# Shaping an antibody against a VRR-NUC domain protein

A glycine, with no side chain to cover it, leaves a shallow patch on a helix of our target, a VRR-NUC domain-containing protein from *Agathobacter rectalis*. The site runs from this helix across a second one to the end of the chain.

Target sequence: MQEKDIEKKLRIGIKGIGGLCLKWVSPGYTGVPDRMILLPGGIIRFAELKAPGKTERKRQIVVQRILRHMGFIVYNSVDSVDKVQHIVAECKEVIQHNE

Starting antibody Fv: VH: QVQLQQPGTELVKPGASVKLSCKASGYDFTSRAIHWVKQRPGQGLEWIGHINTRKDRANYNEKFKRMATLTVDKSSSTAYMQLSSLTSEDSAVYYCARGGKRKSGAMDYWGQGTSVTVSS VL: EIQMTQTTSSLSASLGDRVTISCRASQDIFKFLNWYQQKPDGTVKLLIYYTYKLQSGVPSRFSGSGSGTDYSLTISNLEQEDIATYFCQQDFQLPLTFGGGTKLEIK

Folding the sequences together gives this model.
Amino acid sequence: MQEKDIEKKLRIGIKGIGGLCLKWVSPGYTGVPDRMILLPGGIIRFAELKAPGKTERKRQIVVQRILRHMGFIVYNSVDSVDKVQHIVAECKEVIQHNE
Amino acid sequence: QVQLQQPGTELVKPGASVKLSCKASGYDFTSRAIHWVKQRPGQGLEWIGHINTRKDRANYNEKFKRMATLTVDKSSSTAYMQLSSLTSEDSAVYYCARGGKRKSGAMDYWGQGTSVTVSS
Amino acid sequence: EIQMTQTTSSLSASLGDRVTISCRASQDIFKFLNWYQQKPDGTVKLLIYYTYKLQSGVPSRFSGSGSGTDYSLTISNLEQEDIATYFCQQDFQLPLTFGGGTKLEIK
């Protein structure tokens, strides 16, 4: 299973529950997570995708820590279908709870 | 002890309307959605829609939205479905069912169903 | 909308048997899959939700499994009271949709 397969499952899953899973490109700030997850209710979460067996670079870890300190949920090392399913289920529950 | 009480039968003429009731008891009526499901004789189940009982806000299957209207009466813990412009294809059993926690689409308690017969 | 398919419409088994009923979704439903039992008198009961979670009051001989598009309900040690039609249903997206049902009979 490749990173692109994991990305596709996450994107489809988040779209299916009413959210958007967008690629985050930040030219002036390195190390941001790959994905910005937008959910109904004005909720933003982040995900860092990895090919199976790969880990975050040092800069990515620093940025993830900064985002978490600000109060954002960051899903790091998203490298399997099981992790994607957990993320989709958790985000769905958040959407339902806020309605 | 959760119960959803529905009348057993309704006879209606083609072109008429019917209002089906679903009286809930044994739980906080506004804590869960009410779903409505159609079953034609010998056939499978079709979801018509559900209603948020606290906000009085419904979502419909597009197939049914021109004929079905979902409402609630919080004071009597009763959900209603009005079906309009009925034809013989609308002859079916209509179930109400309680939605799962946090608007889950798992319908954890069902009424006994109302058998609607549309005949000329 | 998501189509749910139960290719086996009717199935016969003996008391005490282990029975598996299959359900397929037209797309990934992320384990948002529920199972219902409808008795011959028309009464409907939730058995399993979120693929594998047993509803309160349901015997442990019922279990569910699956992921992606392929799901199953297993009944171990089949009993006379299990004569019913079994429906799968997805709650990943609206409209909620059901499989066509599998009627279980005991020989």

Every structure and outcome here is computed, and none is measured. Antibody residues are marked HC (heavy chain) or LC (light chain), and unmarked residues are the target's. Numbering is sequential along each chain and follows no antibody scheme. Each variant is compared with the working design, the best so far.

## 1. LC F30N

LC F30, in CDR-L1, lies against target K9, I12, G13, Q85 and V88, bridging both helices. Can a small, polar asparagine take its place?

The substitution is expected to reduce affinity sharply, and no reliable complex emerges. Asparagine probably has too little nonpolar surface to cover this patch. Phenylalanine stays.

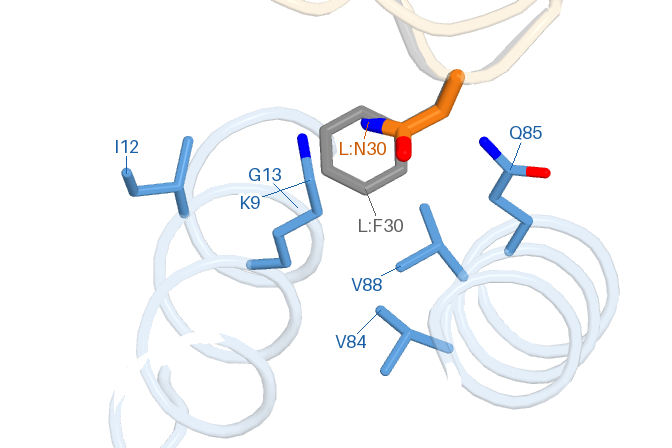
LC F30N, laid onto the earlier pose near target K9, I12, G13 and V88, with the old side chain gray, the new one orange and the target blue. These views use one predicted model apiece and draw its polar contacts as dashes; some don't hold up in repeat predictions, and the text doesn't count them.

## 2. LC F30Y

What if the same phenylalanine, spanning the same patch, becomes tyrosine?

This is predicted to be harmless but no improvement, so the working design stands. Tyrosine rests against K9, G13 and V88 and hydrogen-bonds to the backbone of K9 and G13. Those bonds may offset its looser contact with I12 and Q85.

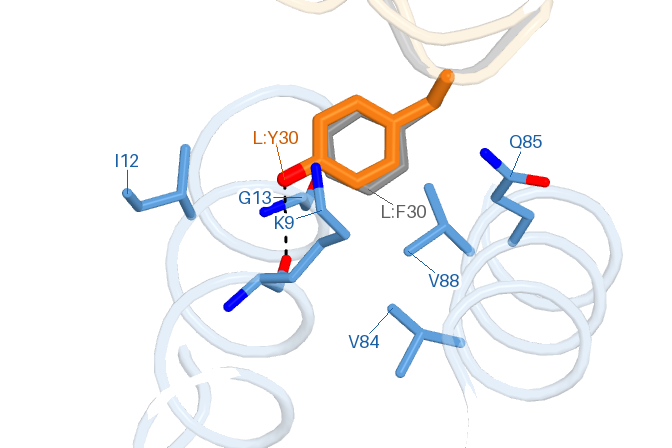
LC F30Y beside target K9, I12, G13 and V88.

## 3. HC K103R, HC S104R, LC Y52S

In CDR-H3, HC K103 contacts target E99 and bonds through its backbone to Q96, which HC S104 only grazes. LC Y52 has no lasting contact. What do two arginines and a serine do here?

Together they are expected to enhance affinity, and all are carried forward. HC R103 leans on Q96, HC R104 merely brushes it, and LC S52 stays clear. Extra positive charge may suit the target's acidic end, but the contacts offer no clear explanation.

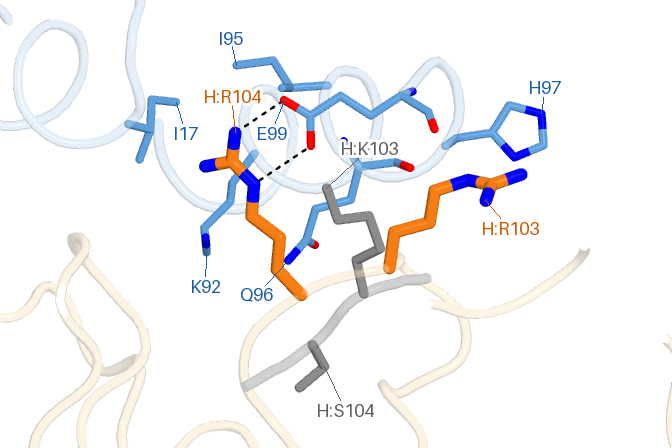
HC K103R and S104R near target Q96, H97 and E99.

## 4. HC R104N

The new HC R104 makes only glancing contact with target Q96. How does the shorter, neutral asparagine compare?

It is predicted to be helpful and joins the working design. HC N104 settles against Q96 and bonds to it through its own backbone. Elsewhere, HC N52 meets E99, HC R54 bonds to the backbone of H97, and the LC F92 backbone bonds to K92. The gain may come from a better-seated loop more than from the amide itself.

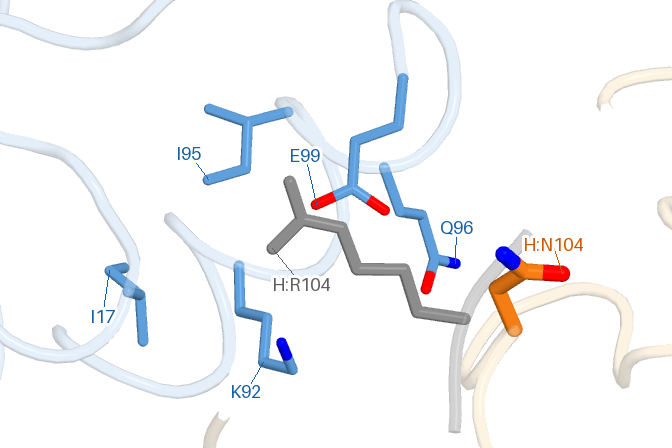
HC R104N near target Q96 and E99.

## 5. HC N104R, HC A106V, LC K31T

HC N104 holds target Q96, HC A106 has no regular partner, and LC K31 rests on Q85. What happens when arginine returns, accompanied by valine and threonine?

The combination is expected to enhance affinity and becomes the working design. This time HC R104 keeps the hold on Q96 and adds a salt bridge to E99. HC K55 also engages E99, while HC N52 and HC R54 lose their bonds. HC V106 makes no lasting contact, and LC T31 skims Q85.

The salt bridge is a plausible contributor, though no substitution can be credited alone. Since arginine has just lost to asparagine here, its value seems to depend on its surroundings.

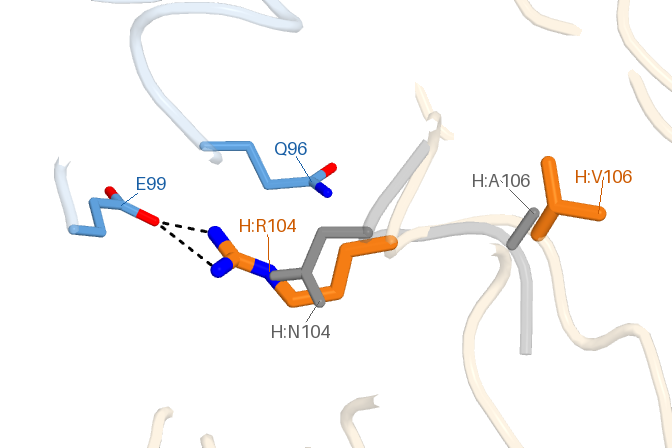
HC N104R and A106V with target Q96 and E99.

## 6. HC G100A, LC Y50H, LC F92I

LC F92, in CDR-L3, covers target G16 and I17 and bonds through its backbone to K92. LC Y50 touches A89 and bonds to the Q85 backbone, while HC G100 has no partner. How does changing all three fare?

The variant is predicted to be very harmful and is dropped. LC I92 retains I17 and the backbone bond but leaves G16, LC H50 loses the Q85 bond, and HC A100 remains out of contact. The salt bridge from HC R102 to E93 also disappears. These losses probably add up.

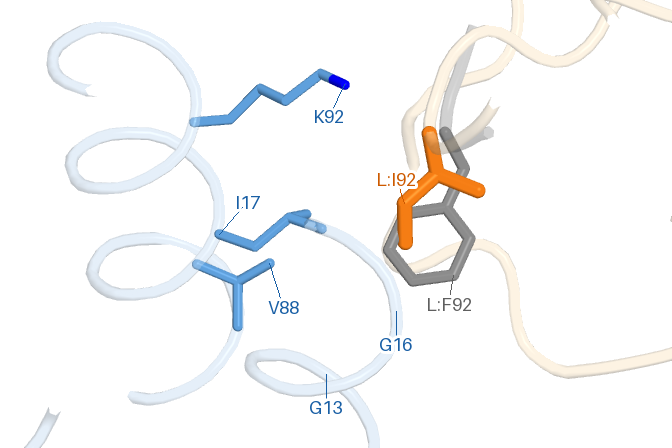
LC F92I near target G16, I17 and K92.

## 7. LC D28Q

LC D28 forms a salt bridge with target K9. Will a neutral glutamine serve?

Glutamine is expected to reduce affinity, so aspartate stays. LC Q28 hardly reaches K9, and a new contact between LC F92 and G13 does not compensate. The lost charge pairing is the likely cause.

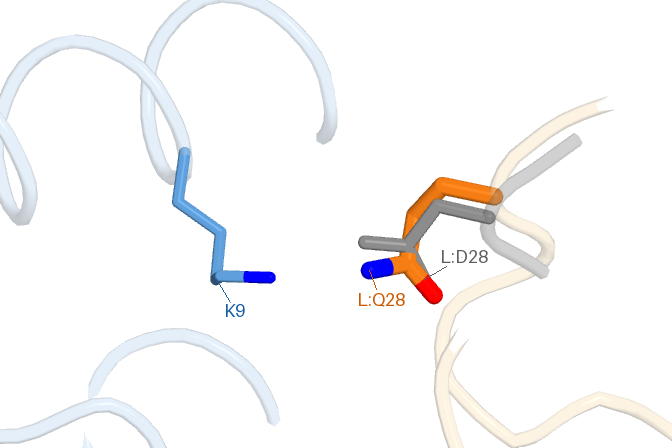
LC D28Q beside target K9.

## 8. HC N52K, HC R103Y, LC F32M

LC F32 sits against target V88, A89 and K92. HC N52 lightly touches E99, and HC R103 grazes A89 and Q96. What follows from these three substitutions?

The set is predicted to be harmful and is not kept. LC M32 has the same partners as phenylalanine, and both HC replacements remain peripheral. LC Y50 loses A89, but LC D91 gains a salt bridge to K92. Flexible methionine may fit less snugly than a ring, though the contacts do not settle the cause.

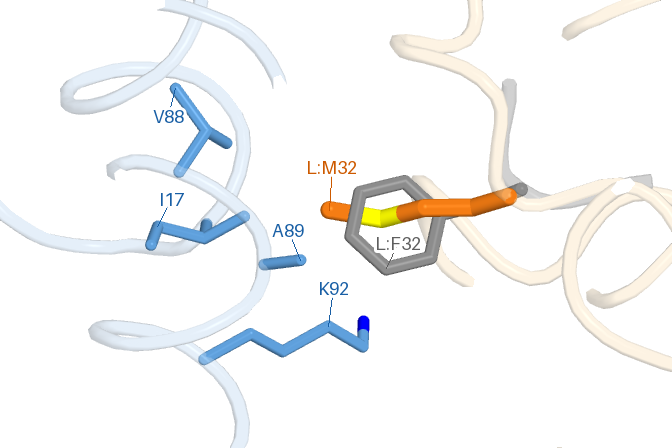
LC F32M against target V88, A89 and K92.

## 9. HC G100H, LC T31W, LC F92H

HC G100 is out of contact, LC T31 skims target Q85, and LC F92 covers G16 and I17. What comes of two histidines and a tryptophan?

They are expected to reduce affinity greatly, and the working design stands. LC W31 spreads over V81, V84 and Q85, while HC H100 finds no partner. LC H92 bonds to the G16 backbone but gives up I17. LC F30 also loses K9, and LC Q93 loses its bond to G16. A polar ring may suit I17 poorly, although either bulky addition could also disturb the loops.

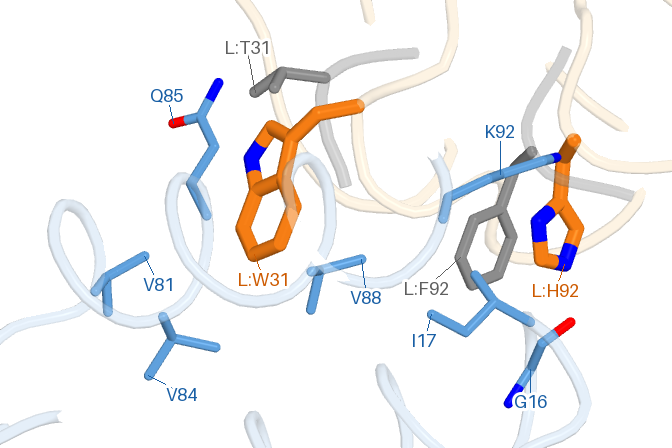
LC F92H and T31W near target G16, I17, V81, V84 and Q85.

## 10. HC K101H, HC R104K, LC F92D

HC K101 brushes target Q96, HC R104 engages Q96 and E99, and LC F92 lies over G16 and I17. Do histidine, lysine and aspartate suit these places?

The predicted harm is severe, with no dependable binding arrangement, and none is kept. A carboxylate against nonpolar I17 is a likely culprit, but the HC substitutions may contribute.

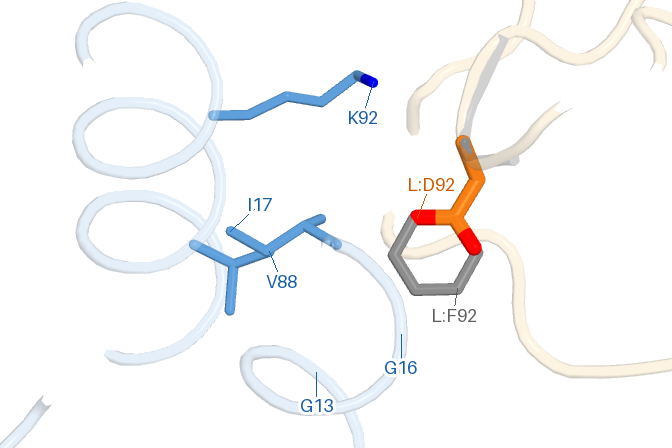
LC F92D laid onto the earlier pose near target G16, I17 and K92.

## 11. LC F30L

In the working design, LC F30 touches target K9, I12 and G13. Can leucine, nonpolar but without a ring, do the job?

Leucine is expected to reduce affinity and is set aside. It contacts G13, Q85 and V88 but leaves K9 and I12, and the salt bridge from HC R102 to E93 is lost. Taken with asparagine and tyrosine, this suggests that a flat aromatic face fits best over G13.

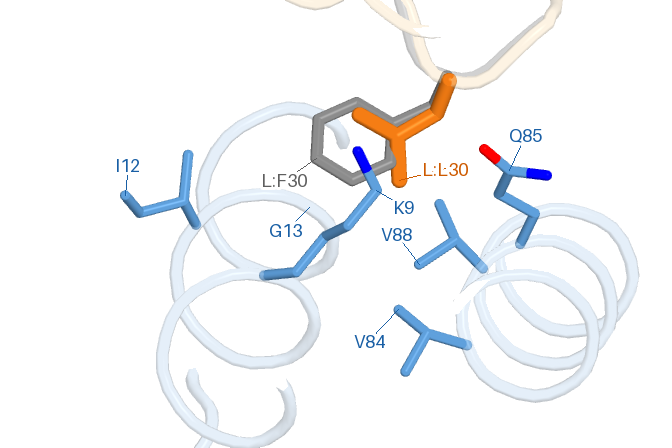
LC F30L among target K9, I12, G13, Q85 and V88.

## 12. LC F92A

The LC F92 ring covers target G16 and I17, while its backbone bonds to K92. What if alanine alone replaces it?

This is predicted to be highly harmful, leaving no trustworthy pose, so phenylalanine remains. With nothing else changed, the result points to the side chain: a methyl group probably cannot fill the space over G16 and I17.

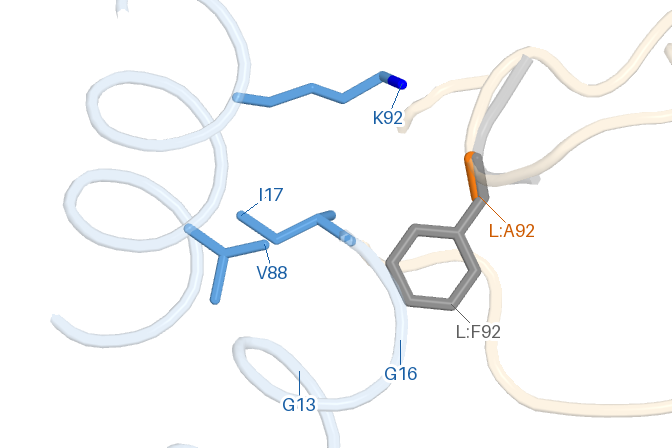
LC F92A laid onto the earlier pose near target G16, I17 and K92.

## 13. HC R102H, HC R104L, LC F92Q

HC R102 and HC R104 form salt bridges with target E93 and E99, respectively, and LC F92 covers G16 and I17. How do histidine, leucine and glutamine perform?

They are expected to reduce affinity steeply and are discarded. No convincing complex forms. Removing both charges along with the ring probably weakens both ends of the interface.

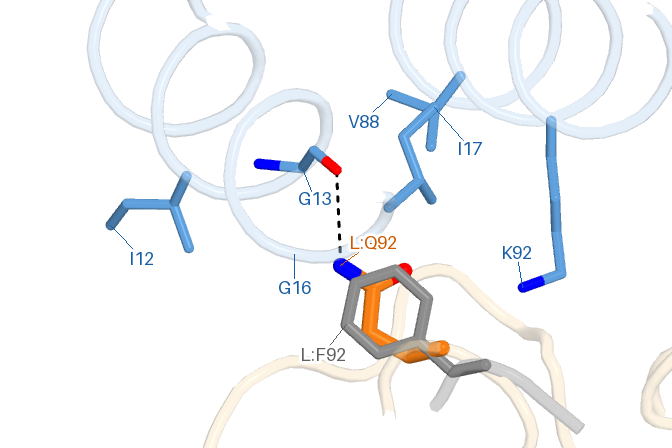
LC F92Q near target G13, G16, I17 and K92.

## 14. HC R103K, HC R104S, LC F92L

HC R103 grazes target A89 and Q96, HC R104 holds Q96 and E99, and LC F92 rests on G16 and I17. What if both HC positions revert to their starting residues while leucine replaces the ring?

The variant is predicted to be strongly harmful, its placement is uncertain, and it is dropped. The starting design accommodates these HC residues, so suspicion falls on leucine, though its effect is not isolated.

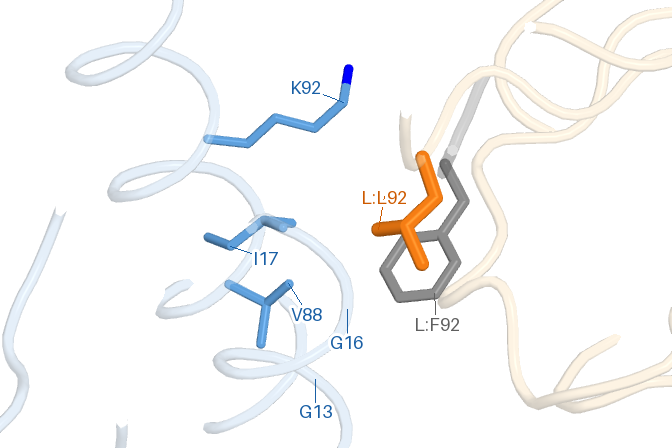
LC F92L near target G16, I17 and K92.

## 15. HC R102K, HC R103Q, LC Y50N

HC R102 pairs with target E93, HC R103 brushes A89 and Q96, and LC Y50 engages Q85 and A89. Where do lysine, glutamine and asparagine leave the design?

The set is predicted to be harmless, with no clear gain, and the working design is unchanged. HC K102 touches E93 without a salt bridge, HC Q103 skims Q96, and LC N50 loses contact. New interactions may compensate: HC N52 and HC K55 bond to the backbone of E99 and N98, respectively, and LC D91 forms a salt bridge with K92.

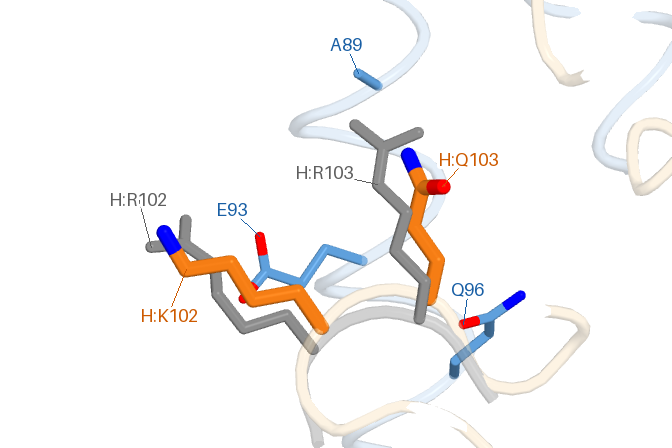
HC R102K and R103Q near target A89, E93 and Q96.

## 16. HC R102S, HC R104D, LC T31Y

HC R102 and HC R104 pair with target E93 and E99, while LC T31 just reaches Q85. What is the effect of serine, aspartate and tyrosine?

A large reduction in affinity is expected, and none is carried forward. HC S102 only grazes E93 and Q96. HC D104 still touches Q96 but brings negative charge close to E99. Lost salt bridges and repulsion probably outweigh the new hydrogen bond from LC Y31 to Q85.

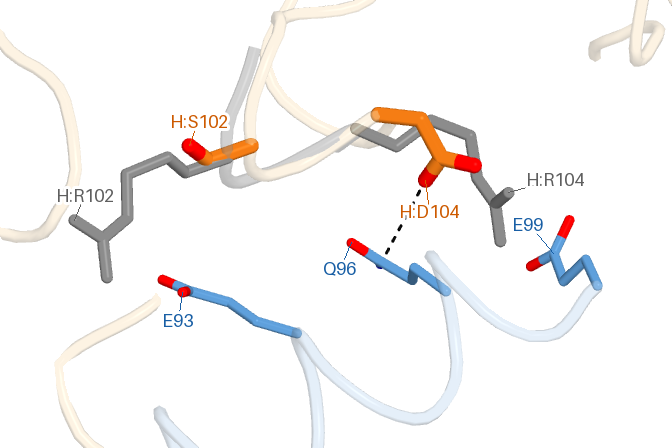
HC R104D and R102S near target E93, Q96 and E99.

## 17. HC R103P, HC R104P, LC F32W

HC R103 lightly touches target A89 and Q96, HC R104 engages Q96 and E99, and LC F32 meets V88, A89 and K92. How do two prolines and a larger ring fit?

They are predicted to be very harmful and are not kept. HC P103 skims Q96, and HC P104 touches it without the backbone bond or the E99 salt bridge. LC W32 loses V88, and LC Y50 loses A89. Proline has no backbone NH and restricts loop shape, which may account for part of the loss.

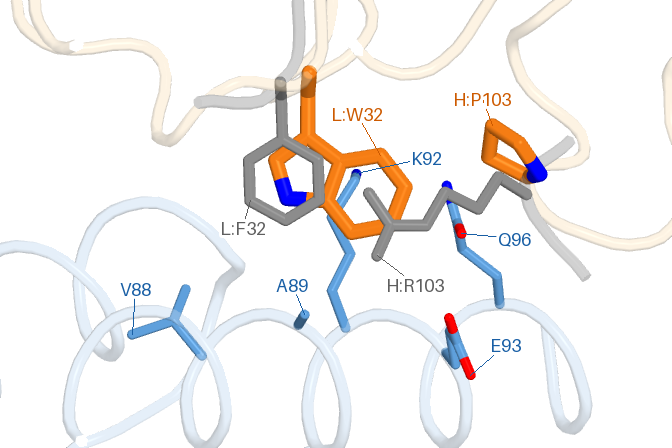
LC F32W and HC R103P near target V88, A89, K92 and Q96.

## What this target favors

The best design is variant 5, which carries HC K103R, S104R and A106V with LC K31T and Y52S. It is predicted to bind far better than the start, with a confidently modelled interface.

Final sequence: VH: QVQLQQPGTELVKPGASVKLSCKASGYDFTSRAIHWVKQRPGQGLEWIGHINTRKDRANYNEKFKRMATLTVDKSSSTAYMQLSSLTSEDSAVYYCARGGKRRRGVMDYWGQGTSVTVSS VL: EIQMTQTTSSLSASLGDRVTISCRASQDIFTFLNWYQQKPDGTVKLLIYYTSKLQSGVPSRFSGSGSGTDYSLTISNLEQEDIATYFCQQDFQLPLTFGGGTKLEIK

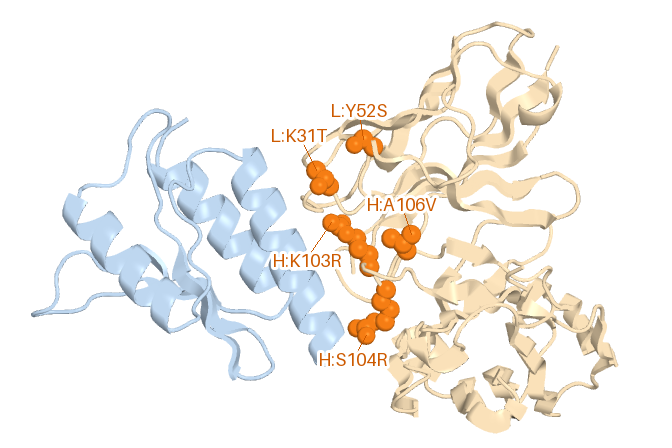
The final complex, with the target pale blue, the antibody pale orange and the side chains that differ from the start as orange spheres.

The predictions favor aromatic rings over the target's helix glycines: phenylalanine or tyrosine at LC 30 over G13, and phenylalanine at LC 92 over G16 and I17. Every variant replacing LC F92 fares much worse, though only alanine is tested alone. LC F32 against V88, A89 and K92 also looks worth keeping, on less direct evidence.

Around these rings, the predictions favor complementary charges: aspartate at LC 28 for K9, and arginines at HC 102 and HC 104 for E93 and E99. Hydrogen bonds involving the backbone add support, linking HC R104 to Q96, HC K55 to E99, LC D91 and LC F92 to K92, and LC Q93 to G16. HC 102, HC 103 and LC 50 show some latitude, at least when changed together.

The predictions argue against small or non-aromatic residues at LC 30 and LC 92 and against losing the charge opposite K9. More tentatively, they disfavor an acid near E99 and prolines at HC 103 and HC 104.